# Nanobody mutations at the interface with a MoeA C-terminal domain-containing protein

The target was a MoeA C-terminal domain-containing protein from *Phytohabitans flavus*, of which the sequence used may represent one domain. The site comprised two largely β-strand segments, one near each end of the chain.

Target sequence: MRISATVSGLLPGERCRLLVRTVTGERILAGGWVVSPAAPRDDAVTVQATALVAPEDIAAIQVENTEGVLLASVPA

Starting binder, a 113-residue nanobody (VHH): QVQLQESGGGLVQPGGSLRLSCAASGTISDDDDMGWYRQAPGKERELVASITGSRVRIYAESVEGRFTISRDNVKNTLYLQMNSLKPEDTAMYYCRDYDSDSWGQGTQVTVSS

Predicted complex (target, then binder):
Amino acid sequence: MRISATVSGLLPGERCRLLVRTVTGERILAGGWVVSPAAPRDDAVTVQATALVAPEDIAAIQVENTEGVLLASVPA
Amino acid sequence: QVQLQESGGGLVQPGGSLRLSCAASGTISDDDDMGWYRQAPGKERELVASITGSRVRIYAESVEGRFTISRDNVKNTLYLQMNSLKPEDTAMYYCRDYDSDSWGQGTQVTVSS
């Protein structure tokens, strides 16, 4: 499955993971990025990733930082 | 439980603008995560935009730069400002409250010349 979205409001310098949560409770790492330390406060980042998961198996798409703090969650 | 009512849909020409409203009733936290979804005939429902917490906003790539999600916590109302509308934006638009997993009945947006 391909994931493409624009995310705004992340803090500059944040280290982010893109995760797919499956309906069976799995956590699949689909990507990661670092928000530029120079980014403006309302800067938007386009996230593109692929995950080996069928769309019907997705429960949520989430962004966490590397400390495990949930920054965003969009249920399917 | 939360009850959601969408309004503001209609018929508009390409390049036009609409603002959708989603009035929420019941007990709602100021920081409930919410989103707008849409479903065109014969297609699966898809995310359009989401607001998470006070500052994180997520947009489908197809609407980035054209649509803006916002919230008025005094009125418990979620908005979707839709600019530069295209025929492919034609769909039933639904509001969703994530915590209660509540959906509105939807408001139709039709973009046609």
């Amino acid at each position: 499955m391909r994931i493409s979205a624009t995310v705004s409001g992340l803090l500059p310098g944040e280290r982010c993971r893109l995760l797919v949560r499956t309906v069976t409770g799995e956590r699949i790492l689909a990507g990661g990025w670092v928000v530029s330390p120079a980014a403006p406060r309302d800067d938007a980042v386009t996230v593109q990733a692929t995950a080996l998961v069928a769309p019907e198996d997705i429960a949520a798409i989430q962004v966490e930082n590397t400390e495990g703090v949930l920054l965003a969650s969009v249920p399917a | 439980q939360v009850q959601l009512q969408e309004s503001g849909g209609g018929l508009v020409q390409p390049g036009g603008s609409l603002r959708l409203s989603c009035a929420a009733s019941g007990t709602i936290s100021d920081d409930d995560d919410m989103g707008w979804y849409r479903q065109a005939p014969g297609k699966e429902r898809e995310l359009v935009a989401s607001i998470t917490g006070s500052r994180v906003r997520i947009y489908a790539e197809s609407v980035e730069g054209r649509f803006t999600i916002s919230r008025d916590n005094v009125k418990n109302t979620l908005y979707l400002q839709m600019n530069s509308l295209k025929p492919e934006d034609t769909a039933m638009y639904y509001c969703r409250d994530y915590d209660s997993d509540s959906w509105g009945q939807g408001t139709q947006v039709t973009v046609s010349s």

All structures and changes in binding described here were computational predictions rather than experimental observations. Residues were numbered sequentially along each chain, without an antibody numbering scheme.

In the starting complex, Arg57 and Tyr59 of the binder's CDR2 formed backbone hydrogen bonds with target Ser8 and Thr6, while the intervening Ile58 lay against target Val7. Binder Thr52 and Leu47 rested on target Ala72 and Val74. Target Pro75 was met by framework Tyr37 and by Arg96 and Tyr98 of CDR3. Each variant was compared with its parent sequence, the best design up to that point.

## 1. Arg57Lys

The variant with lysine in place of Arg57, in CDR2, ranked higher and became the parent sequence. The mutation preserved both the positive charge and the backbone hydrogen bond to target Ser8, while binder Ser50 and Ile58 gained contact with target Val74. The smaller head group of lysine may have let CDR2 settle more favorably.

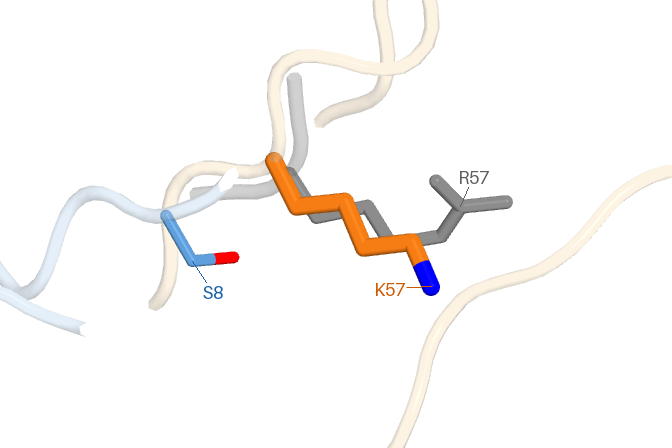
Lysine in place of Arg57 beside target Ser8, with the old side chain gray, the new one orange and the target blue. Dashes in these pictures mark polar contacts in a single prediction; a bond that most other predictions lack is treated as absent in the text.

## 2. Arg96Leu

Leucine in place of Arg96, in CDR3, ranked far lower. Arginine had lain against target Pro75 and hydrogen-bonded to the backbone of Ala76, whereas the variant could not be placed reliably on the target. Leucine is shorter and has no side-chain hydrogen-bond donor, which probably mattered here.

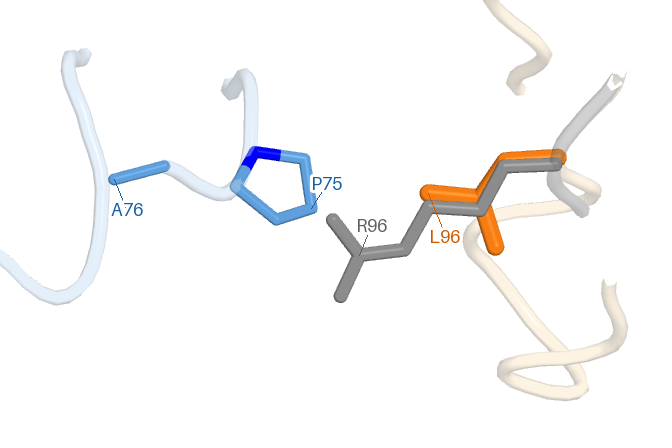
Leucine in place of Arg96, with target Pro75 and Ala76.

## 3. Arg96Met

With methionine in place of Arg96, the design ranked much lower. No dependable binding arrangement emerged. Methionine retains much of arginine's flexible reach and could in principle cover target Pro75, so the result suggested a need for the charged tip that can bond to target Ala76.

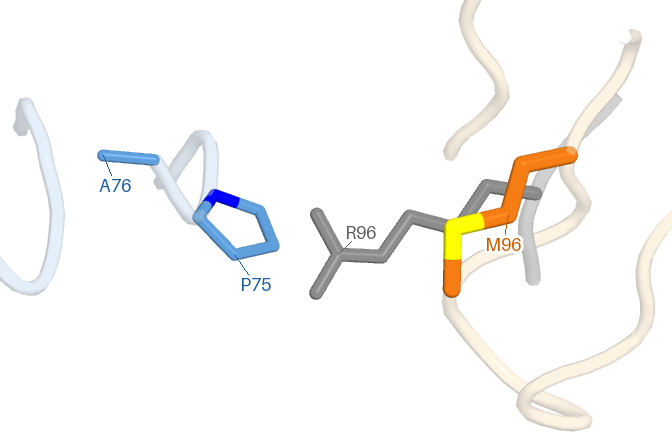
Methionine in place of Arg96, near target Pro75 and Ala76.

## 4. Tyr98Arg

Arginine in place of Tyr98, in CDR3, gave a far lower-ranking variant. Tyrosine had rested on target Pro75, but after the mutation the binder's position was uncertain. Aromatic rings pair well with proline rings, and a flexible, charged side chain was probably a poor substitute.

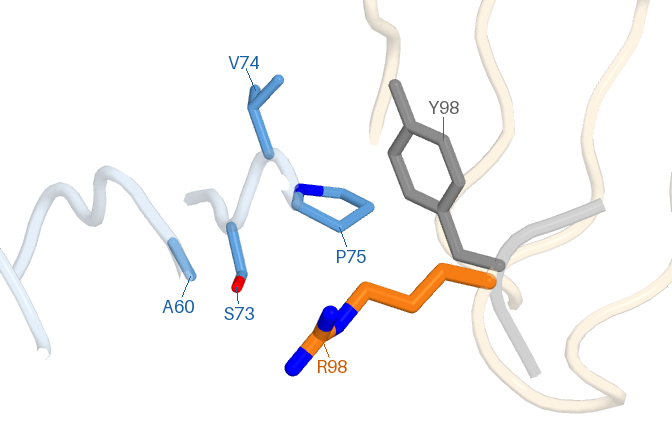
Arginine in place of Tyr98, with target Ser73, Val74 and Pro75.

## 5. Tyr98Phe

Phenylalanine in place of Tyr98 ranked higher and joined Lys57 in the parent sequence. The ring still lay against target Pro75, although binder Ser50 and Ile58 lost their packing with target Val74. The hydroxyl thus appeared dispensable. A less polar ring may have suited the proline better, though no new contact accounted for the gain.

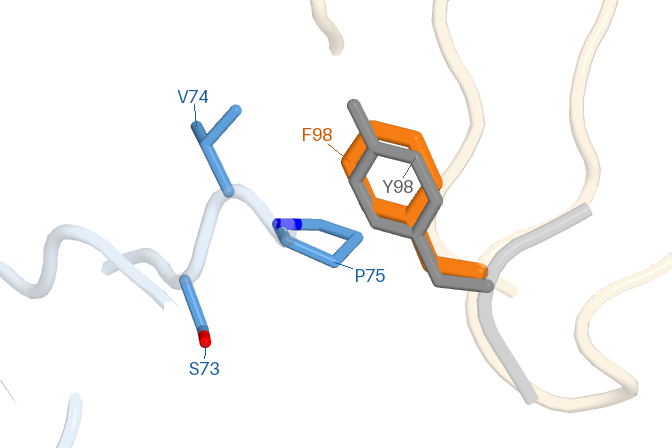
Phenylalanine in place of Tyr98, beside target Ser73, Val74 and Pro75.

## 6. Lys57Arg

Restoring arginine in place of Lys57, now alongside Phe98, produced a variant that ranked lower. The backbone bond to target Ser8 persisted, but binder Arg55 came close to target Arg41, as it had in the starting design. Repulsion between these positive charges may have contributed, and lysine was retained.

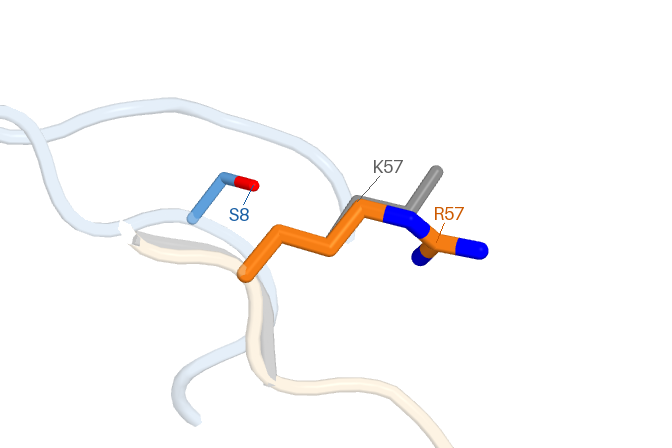
Arginine in place of Lys57, next to target Ser8.

## 7. Val56Glu

The design ranked far lower with glutamate in place of Val56, in CDR2. In the parent sequence, valine made a hydrophobic contact with target Leu10; the variant yielded no trustworthy complex. Holding a carboxylate against leucine would probably strip away its water without supplying a polar partner.

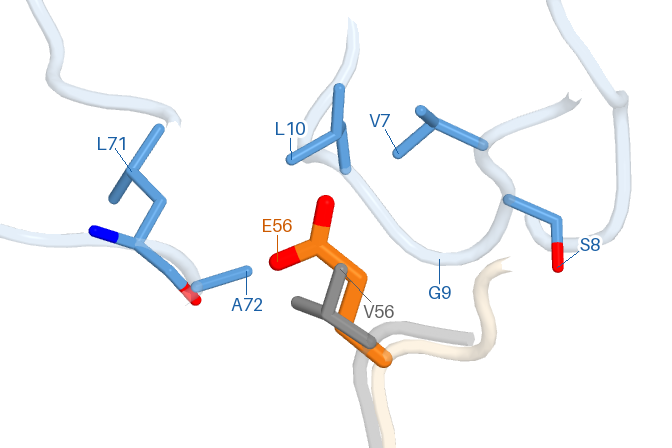
Glutamate in place of Val56, overlaid on the parent's pose, with target Val7 to Leu10, Leu71 and Ala72.

## 8. Ser50Ile

Isoleucine in place of Ser50, in CDR2, ranked much lower. Serine had only grazed target Val74, and the variant had no well-defined position on the target. Although a hydrophobic group could in principle complement valine, there may have been too little room for a larger, branched side chain.

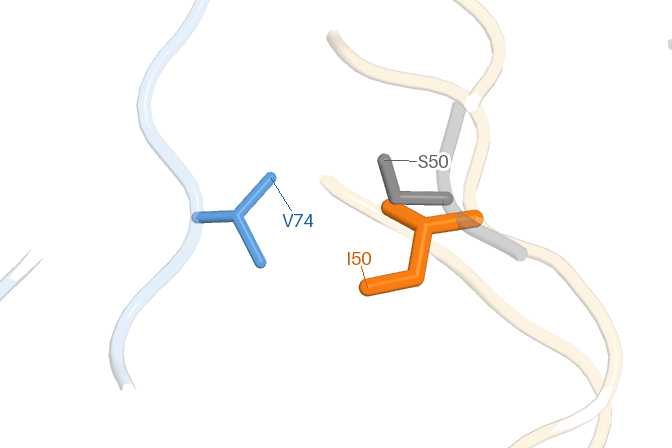
Isoleucine in place of Ser50, with target Val74.

## 9. Arg96Phe

A variant carrying phenylalanine in place of Arg96 ranked far lower. Its mode of binding was unresolved. A ring suited target Pro75 from binder position 98, but here it could not reproduce arginine's hydrogen bond to target Ala76, a likely reason for the drop.

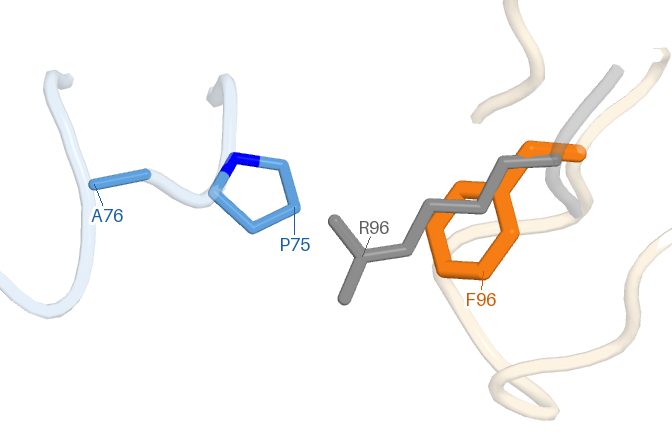
Phenylalanine in place of Arg96, beside target Pro75 and Ala76.

## 10. Val56His

With histidine in place of Val56, the ranking was much lower. Valine's contact with target Leu10 gave way to an uncertain complex. The imidazole ring is both wider and more polar than valine, and either property could have disrupted this hydrophobic contact.

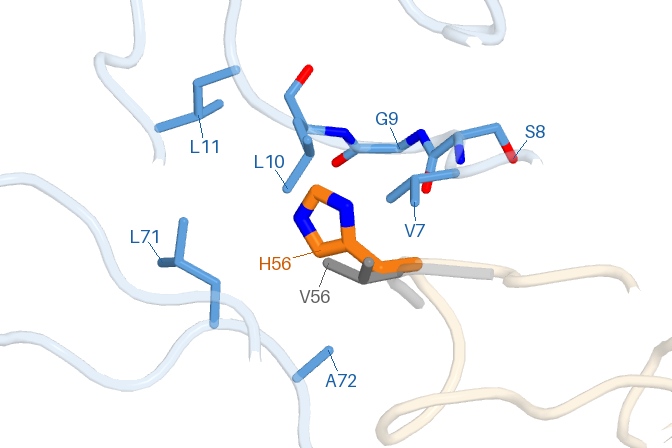
Histidine in place of Val56, overlaid on the parent's pose, with target Val7 to Leu11, Leu71 and Ala72.

## 11. Tyr59Val

Valine in place of Tyr59, in CDR2, ranked lower. The backbone hydrogen bond to target Thr6 survived, and binder Arg55 gained one to the backbone of target Gly9, so the contacts did not explain the decline. The tyrosine ring may have helped support the nanobody's own strand.

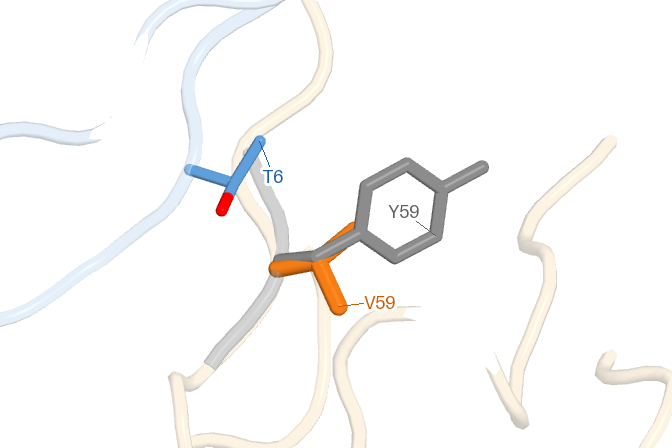
Valine in place of Tyr59, next to target Thr6.

## 12. Ser50Pro

The variant with proline in place of Ser50 ranked far lower. It could not be positioned with confidence. Because serine's contact with target Val74 was so slight, the cause was more plausibly structural: proline restricts the backbone and removes its amide hydrogen, which may have distorted the start of CDR2.

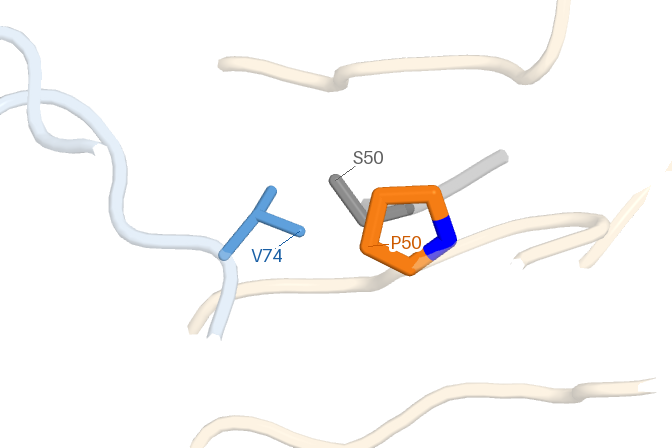
Proline in place of Ser50, near target Val74.

## 13. Tyr59Ser

Serine in place of Tyr59 ranked lower than the parent sequence. As with valine, the backbone bond to target Thr6 remained and binder Arg55 bonded to the backbone of target Gly9. That both a polar and a nonpolar replacement fell short suggested a role for tyrosine's size or ring that these contacts did not reveal.

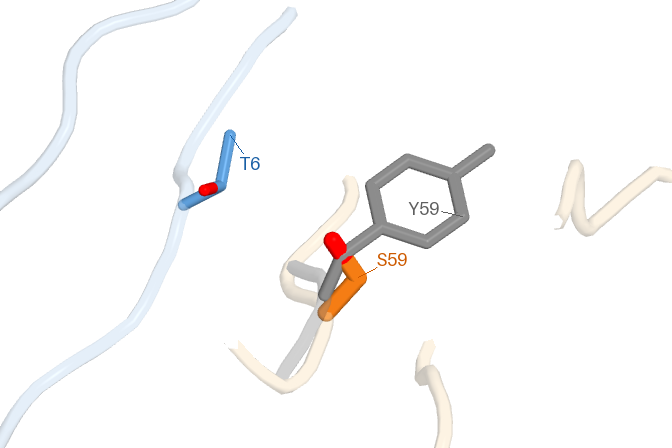
Serine in place of Tyr59, with target Thr6.

## 14. Lys57Leu

The design ranked lower with leucine in place of Lys57. The backbone bond to target Ser8 was unchanged, leaving no explanation in the contacts. A flexible, charged side chain may have suited this position better than a branched hydrocarbon, perhaps through exposure to water.

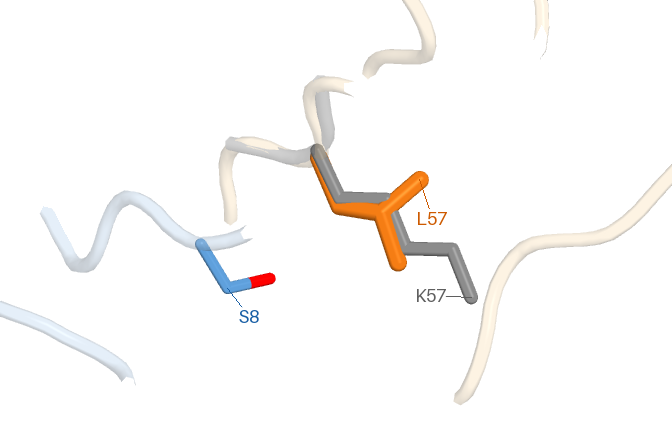
Leucine in place of Lys57, beside target Ser8.

## 15. Val56Thr

Threonine in place of Val56 ranked far lower. It exchanged packing against target Leu10 for a hydrogen bond to the backbone of target Leu71, and binder Ile58 gained contact with target Ala72. Since threonine and valine are nearly the same shape, the result pointed to a need for hydrophobicity that the new contacts did not offset.

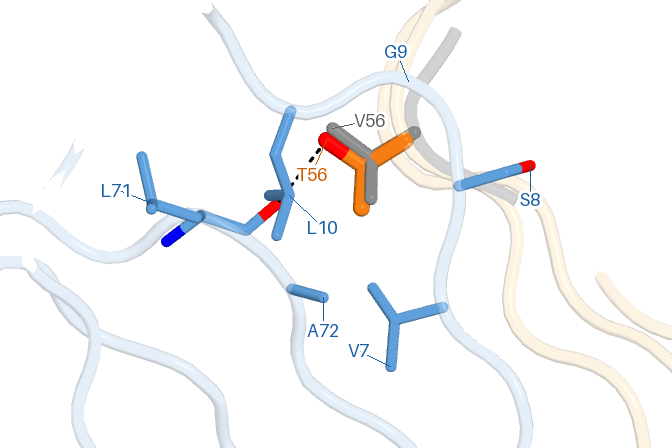
Threonine in place of Val56, with target Val7 to Leu10, Leu71 and Ala72.

## 16. Arg96Asn

With asparagine in place of Arg96, the variant ranked much lower. The contacts with target Pro75 and Ala76 were lost, and asparagine formed no consistent ones of its own. Its amide can donate hydrogen bonds but is uncharged, and the side chain was probably too short to reach.

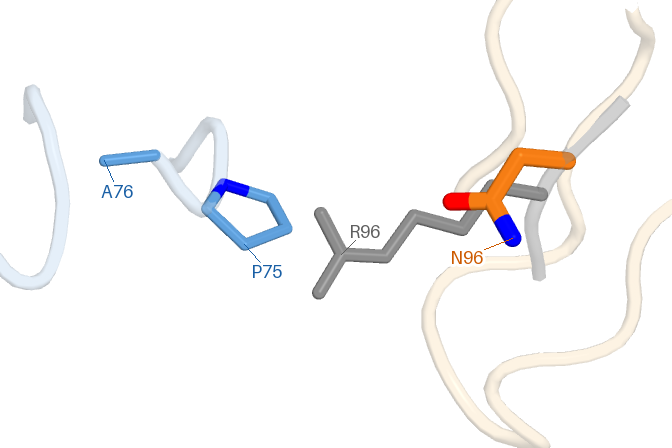
Asparagine in place of Arg96, with target Pro75 and Ala76.

## The best design and the target's preferences

The best design was variant 5, with lysine in place of Arg57 and phenylalanine in place of Tyr98. It ranked far higher than the starting nanobody, and its interface was predicted with confidence.

Final sequence: QVQLQESGGGLVQPGGSLRLSCAASGTISDDDDMGWYRQAPGKERELVASITGSRVKIYAESVEGRFTISRDNVKNTLYLQMNSLKPEDTAMYYCRDFDSDSWGQGTQVTVSS

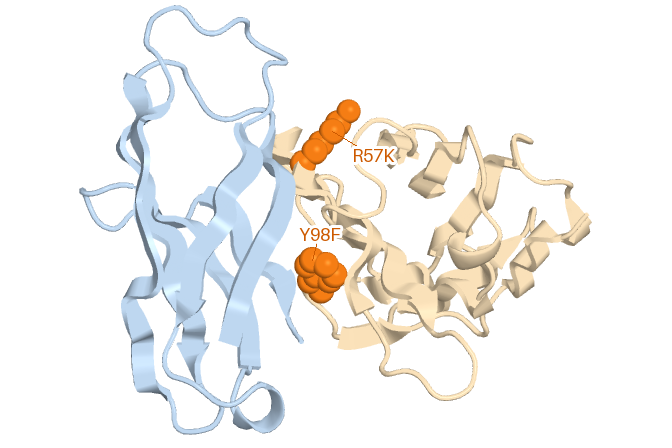
The whole final complex, with the target pale blue, the binder pale orange and the mutated Lys57 and Phe98 side chains as orange spheres.

Along the target's N-terminal strand, the predictions favored backbone pairing of binder positions 57 and 59 with target Ser8 and Thr6, with binder Ile58 against target Val7. Side chains mattered even where the bonds came from the backbone: lysine was preferred to arginine or leucine at 57, and tyrosine to valine or serine at 59. Target Leu10 was best matched by a small hydrophobic residue, valine, at binder position 56. Serine at binder position 50 was strongly favored over isoleucine or proline.

At the target's C-terminal end, the predictions favored arginine at binder position 96, long enough to lie on target Pro75 and bond to Ala76, and an aromatic ring at 98, preferably phenylalanine. Binder Tyr37, Leu47, Thr52, Glu61 and Glu64 completed the interface at target Pro75, Val74, Ala72, Ser4 and Thr6, respectively, but were never varied.

The changes most costly to predicted binding, and so the ones to avoid, were polarity or charge at binder position 56, bulk or proline at 50, arginine at 98, and every tested replacement of Arg96.